How does a small protein grip a surface where nonpolar side chains and exposed backbone lie among charged groups, most of them arginines? That is the problem posed by this site, made mostly of strands and loops, on a FeoA family protein from Parvularcula.

The target's sequence is: MTPLHQLRRGETGRIATINEDDDALIADLADAGFHVGEVIELLERGAIGGTPLAVRVGRAIVAVRRREATAIMVERT

The starting design, a helical minibinder of 72 residues, is: MERLLKYLASKAIFAEDEEAFEKFKKLLSSEYFGKILSFLMYIKNNLSDELSPEGKKFLDRLIEFVKEKGLQ

The predicted pose of the binder on its target:
């Protein structure tokens, strides 16, 4: 189990947990398609610091900042 | 097409990729102006402090291009 931001470009992972306490942020992530069990593909990383990330989740491409990139824990698939 | 445009925009902004920026300009059509602008504005409003200076320039160039194309 690893944080989302530690995936390499082109790697996929299945969301195992989301380590976040802010209910509003959790709801926003769920609305964007981030649910436990969902598969994410890492598409691009920021040039400085490795964030933001562009990811494929379900049928969407979503950009996430460092806070979400470290909170979303995945198992590589 | 929408996902490809978002992917190319992301490459231009996050990876500072001029080739992706040029492909984006060639592929953007009026059908996607609203959806793509929304994606770019989300990045500008919420992710800017994590972008490099060059990434910010690509972002602004993309936003301006979409706005200019939408006014034609």

The structures and binding outcomes here are computational predictions, not measurements, so experiments might show something different. Each trial makes several swaps in the template, the best design so far, and is compared with it. Swaps always refer to the binder.

What does Y7F+F39A do? Binder Y7, in helix 1, rests on target L43, and binder F39, in helix 3, on target A63. The variant scores far below the template, and the model cannot place it reliably. Losing the hydroxyl at 7, the ring at 39 or both may loosen the fit.

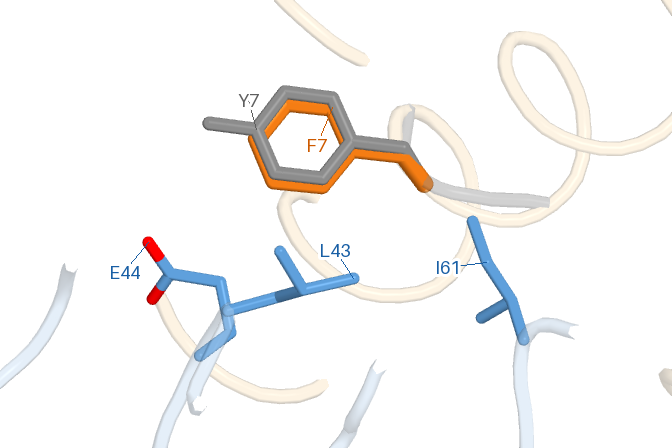
Y7F is overlaid on the template's pose, with the old side chain gray, the new one orange and target L43, E44 and I61 blue. Each close-up shows one of several predicted models, with close polar atoms joined by dashes; the discussion ignores those that don't recur across predictions.

How does I43K+E50D fare? In helix 3, binder I43 grazes target A63, while binder E50 lies against target T51, P52, R65 and R66, hydrogen bonding to T51 and the R66 backbone. The pair is predicted to diminish binding greatly, and no clear pose emerges. Aspartate may be too short for those bonds, and lysine brings charge to a nonpolar spot.

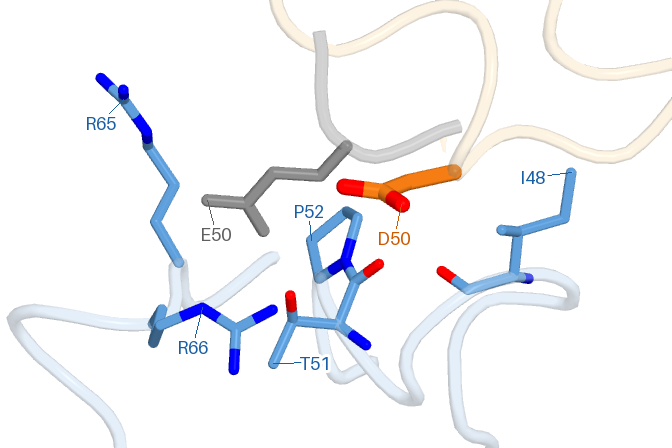
E50D is shown with target T51, P52, R65 and R66.

What about F14K+S52A? Binder F14, in helix 1, nestles against target E44, P52, L53 and A54, its backbone hydrogen bonded to that of A47. The binder's loop residue S52 touches target I48. By the model, this design is far less likely to bind. Its placement is uncertain, but lysine probably replaces a sheltered ring poorly.

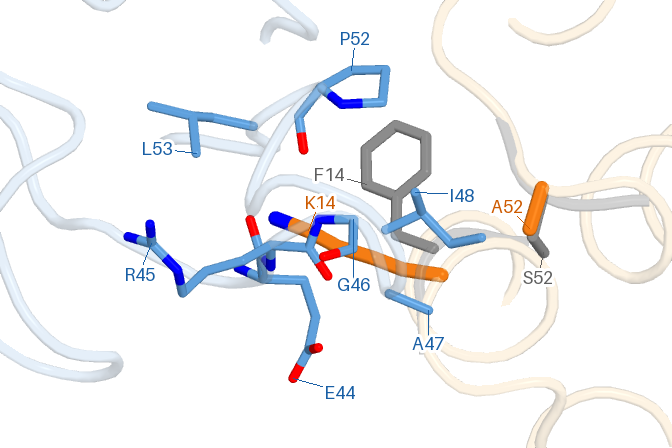
F14K+S52A is overlaid on the template's pose near target E44, A47, I48 and P52.

What comes of A15G+L51Y? Binder A15, in helix 1, brushes target E44 and R45, and binder L51, in a loop, meets target P52. The result scores far below the template, with no dependable pose. Glycine may fray the helix, or tyrosine may crowd the proline.

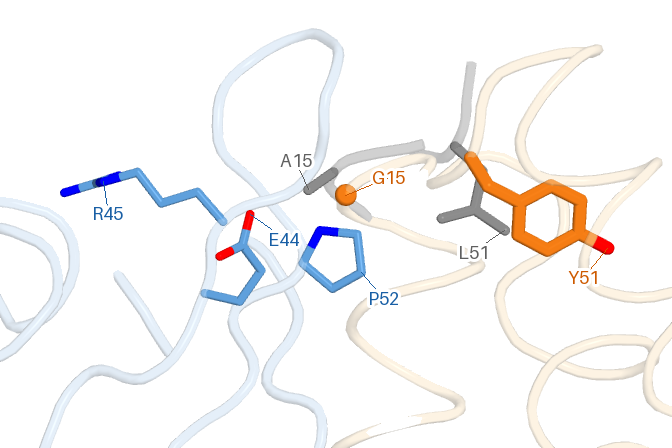
A15G+L51Y appears beside target E44, R45 and P52.

What happens with K6A+K11T in helix 1? Binder K6 leans on target I61, and binder K11 on target E44, close to the like charge of target R9. Predicted binding diminishes sharply, and the complex is unresolved. Any relief from repulsion may be outweighed by losing the lysines' reach.

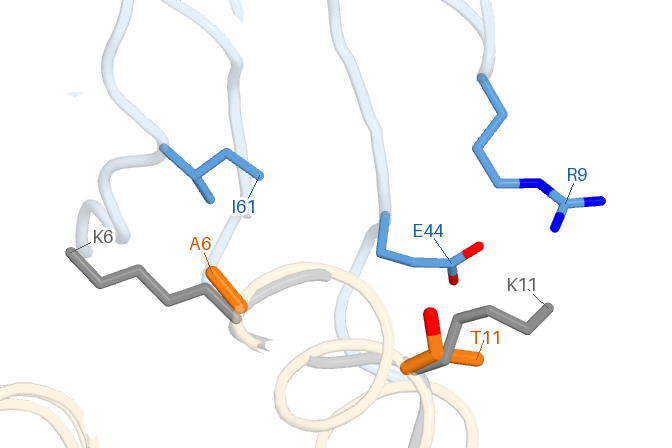
K6A+K11T is overlaid on the template's pose near target R9, E44 and I61.

How does K11R+F14Y compare? Both original residues touch target E44, and the ring also covers target P52, L53 and A54. The variant scores far below the template. Yet arginine forms a salt bridge with target E44, while staying near R9, and tyrosine adds target R45 and G46. These contacts do not explain the drop.

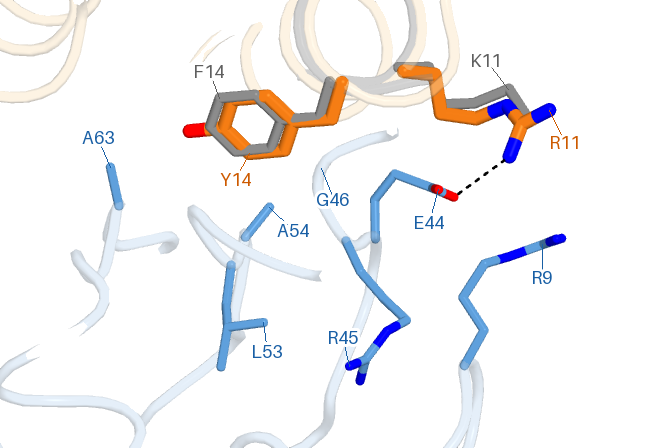
K11R+F14Y is shown with target R9, E44, R45 and G46.

What follows from Y7A+F14I+L47D+E50K? Binder Y7 touches target L43, while binder F14, L47 and E50 surround target P52, the latter two also reaching target R65. The set is predicted to diminish binding severely, leaving no trustworthy pose. Lost rings, a charge replacing leucine and a lysine beside target arginines could each contribute.

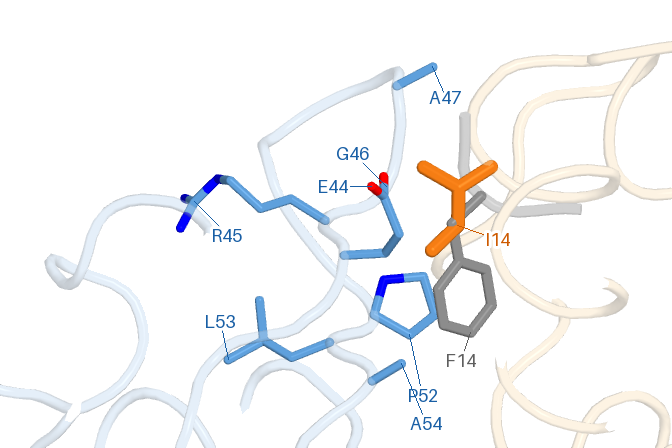
F14I is overlaid on the template's pose near target E44, P52, L53 and A54.

What does L37M+L47M do in helix 3? Binder L37 has no lasting target contact, whereas binder L47 sits against target P52, A63 and R65. This design scores above the template and replaces it. M47 keeps those partners and adds target V64, and binder I43 settles onto target A63. Flexible methionine may fit this patch more comfortably, though either swap could be responsible.

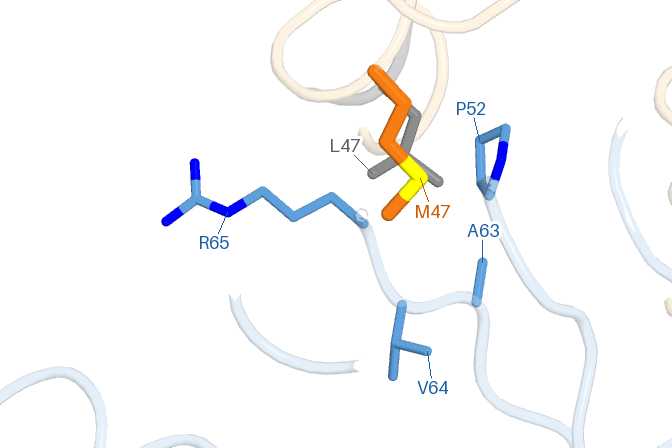
L47M appears with target P52, A63, V64 and R65.

Where does R3A+N46Q+M47Q+E50L lead? Binder R3, in helix 1, touches target I61 near R56. Binder N46 skims target R65, and binder M47 and E50 press on target P52 and R65. The variant is much less likely to bind, by the model, which finds no convincing placement. Leucine cannot make glutamate's side-chain hydrogen bonds, one plausible cost among several.

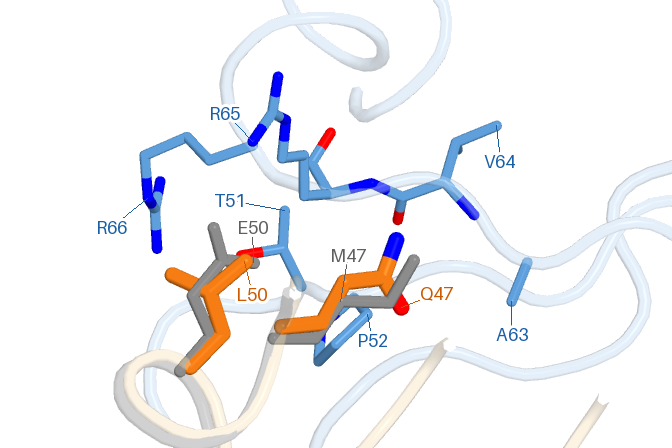
M47Q+E50L is overlaid on the template's pose near target T51, P52, R65 and R66.

What is the effect of E16Y+F39V? The binder's loop residue E16 touches target A47, and its F39 covers target A63. The pair scores far below the template, without a settled pose. Valine may be too short to reach the alanine and is a poor helix former, though the tyrosine could also matter.

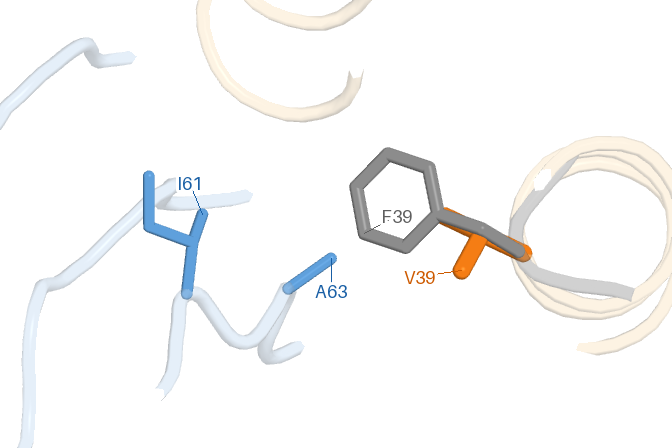
F39V is overlaid on the template's pose near target I61 and A63.

How about F39M+I43F+E50H+L51F? Binder F39 and I43 share target A63, and binder E50 and L51 share target P52. These swaps are predicted to diminish binding greatly, and the binder's position is unclear. The new rings may crowd the interface, and histidine may not reproduce glutamate's hydrogen bonds.

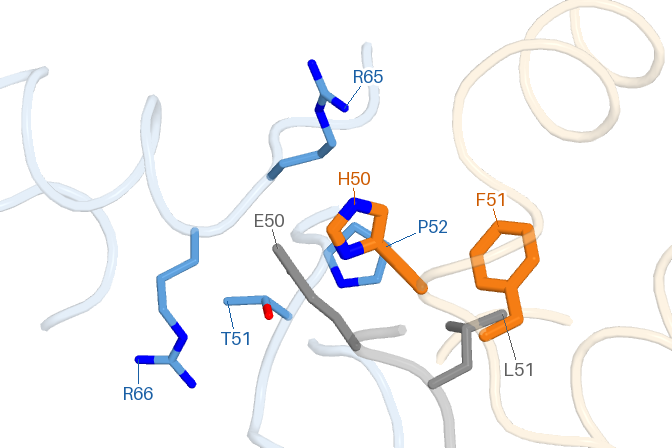
E50H+L51F is shown with target T51, P52, R65 and R66.

What does R3Q+K56Q bring? Binder R3 rests on target I61 with its charge near target R56, while binder K56, in helix 4, has no stable target contact. The design is more likely to bind, by the model, and becomes the template. Q3 touches target A60 and I61, binder Q3 and K6 both hydrogen bond to the I61 backbone, and binder Y7 gains contact with I61. Less repulsion and better bonding to this strand are likely reasons, although K56Q may contribute.

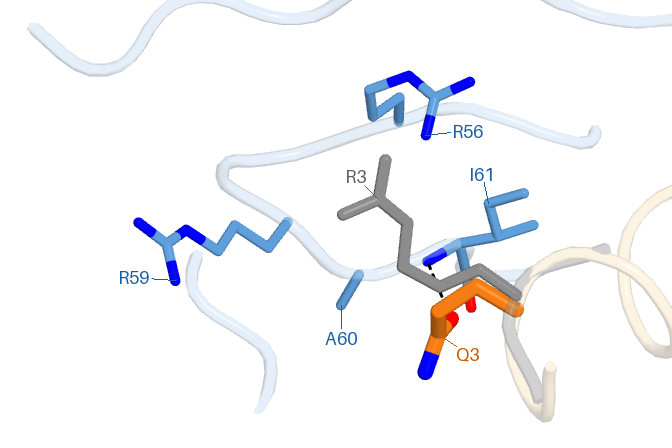
R3Q appears beside target R56, R59, A60 and I61.

What happens with F14W+M47L? Binder F14 occupies the patch around target P52, L53 and A54, and binder M47 spans target P52, A63, V64 and R65. The variant scores far below the template. Leucine keeps methionine's partners, but tryptophan trades the backbone bond to target A47 for a bond to the P52 backbone. Binder K11 gains a salt bridge to target E44, yet binder Q3, K6 and Y7 lose interactions with target I61 or L43. The larger ring may be displacing helix 1.

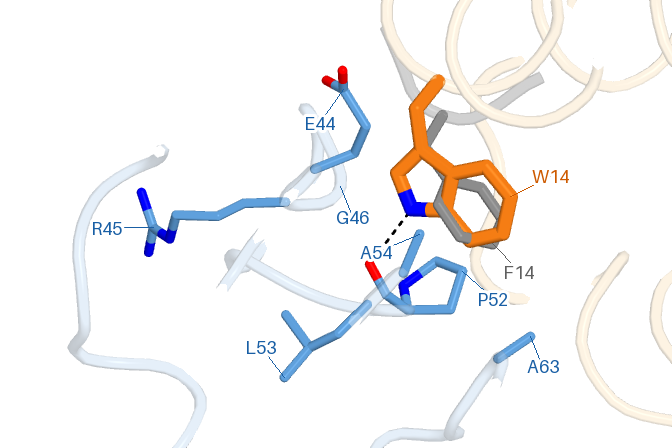
F14W is shown with target E44, R45, P52, L53 and A54.

How does F14L+S29G+F33A+L62A fare? Only binder F14 steadily touches the target, at that same patch; binder S29 lies in a loop, F33 in helix 3 and L62 in helix 4. The combination is predicted to boost binding and becomes the template. Leucine keeps the ring's contacts and adds target R45. Binder K11 now meets target E44 through a salt bridge and binder A15 rests on it, while binder Y7 leaves target I61. Leucine may seat the helix more snugly, but its share cannot be separated from the other swaps.

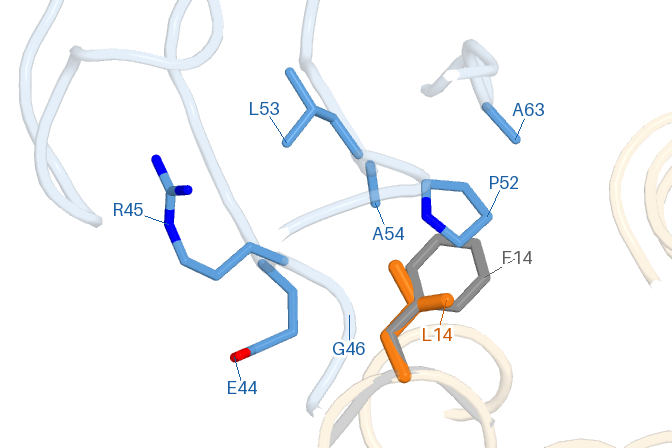
F14L appears with target E44, R45, P52, L53 and A54.

What comes of Q3W+A15L? Binder Q3 touches target A60 and bonds to the I61 backbone, and binder A15 sits on target E44. By the model, the variant is far less likely to bind. Tryptophan reaches target L43, leucine stays on target E44, and binder Y7 gains a hydrogen bond to E44. However, the bonds to the target's I61 backbone vanish, as does binder K11's salt bridge, which probably outweighs the gains.

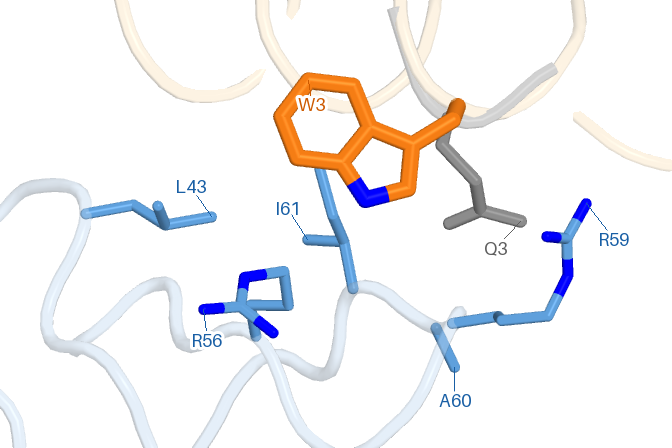
Q3W is shown with target L43, A60 and I61.

What about Y7R+L14W+E50K+S52E? Binder Y7 touches target L43, binder L14 and E50 flank target P52, and binder S52 meets target I48. The design scores far below the template and cannot be placed with confidence. New charges beside nonpolar residues, the charge reversal at 50 and bulk at 14 are all possible causes.

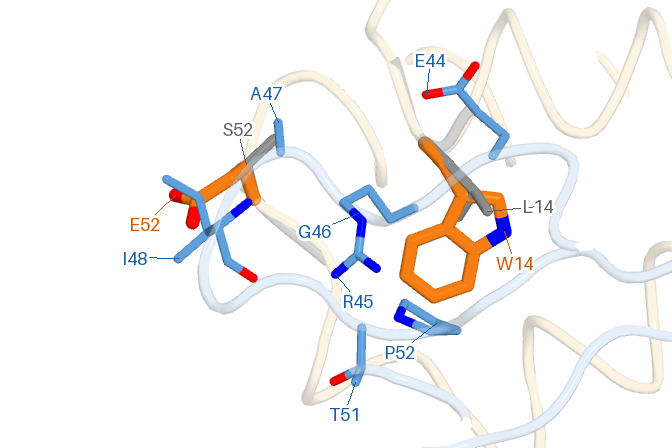
L14W+S52E is overlaid on the template's pose near target E44, A47, I48 and P52.

What does L14V+I43G do? Binder L14 contacts target E44, R45, P52, L53 and A54, and binder I43 covers target A63. Predicted binding diminishes steeply. Valine loses target L53, A54 and the A47 backbone bond, glycine makes no lasting contact, and binder K6 loses its bond to target I61. Both replacements seem too small to fill their places.

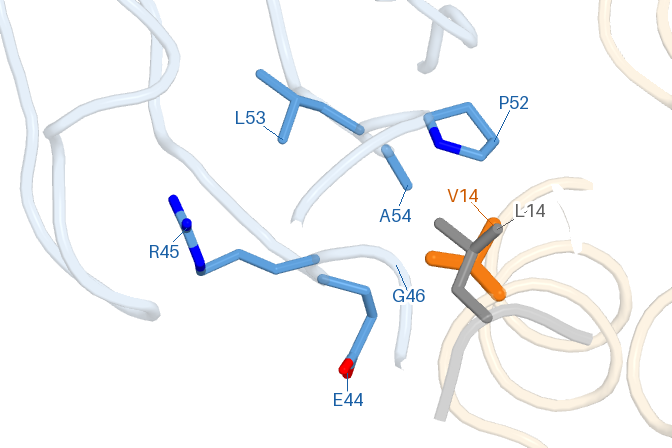
L14V appears beside target E44, R45, P52, L53 and A54.

How does L14K+Y42K compare? Binder L14 lies over target P52, L53 and A54, while binder Y42, in helix 3, only grazes target A63. This variant is much less likely to bind, by the model, and has no well-defined pose. Burying a charge at 14 is a plausible cost, as is losing the ring at 42.

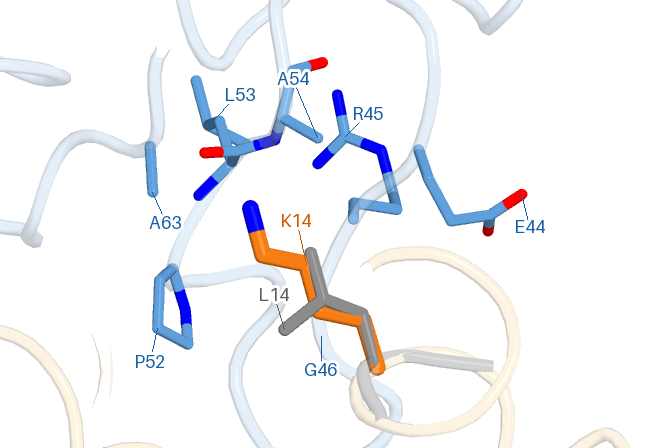
L14K is overlaid on the template's pose near target P52, L53, A54 and A63.

The best design overall is the template left by F14L+S29G+F33A+L62A, which also carries L37M+L47M and R3Q+K56Q. It scores far above the starting design, and its interface is predicted with confidence.

Its sequence is: MEQLLKYLASKAILAEDEEAFEKFKKLLGSEYAGKIMSFLMYIKNNMSDELSPEGQKFLDRAIEFVKEKGLQ

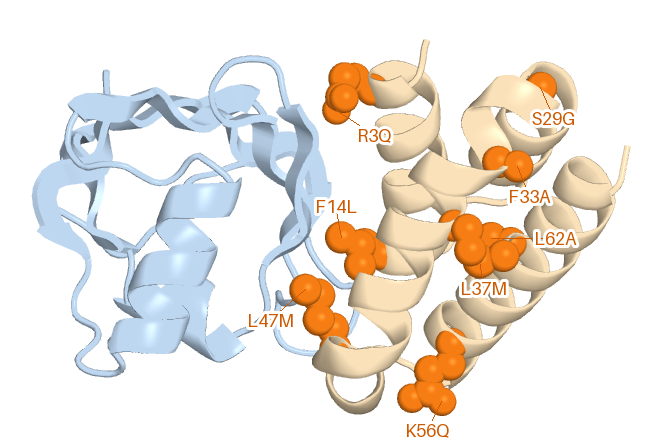
The final complex shows the target in pale blue and the binder in pale orange, with side chains that differ from the start as orange spheres.

What, then, does this target want from a binder? Along helix 1, the predictions favor a neutral polar side chain at 3 and a lysine at 6, both hydrogen bonding to the target's I61 backbone. They also favor binder Y7 against target L43, and binder K11 and a small A15 at target E44. Position 14 appears to need a nonpolar side chain that reaches target L53 and A54 while preserving the backbone bond to A47, as leucine and phenylalanine do.

On helix 3, the predictions favor nonpolar F39, I43 and M47 around target A63, and a glutamate at 50 bonding to target T51 and the R66 backbone. Binder L51 and S52 extend the interface over target P52 and I48.

They argue against charged, beta-branched or larger aromatic residues at 14, against shrinking or charging the nonpolar face of helix 3, and against replacing E50 or trading hydrogen bonds to the target's backbone for bulk. Because every trial combines swaps, each of these preferences is an inference.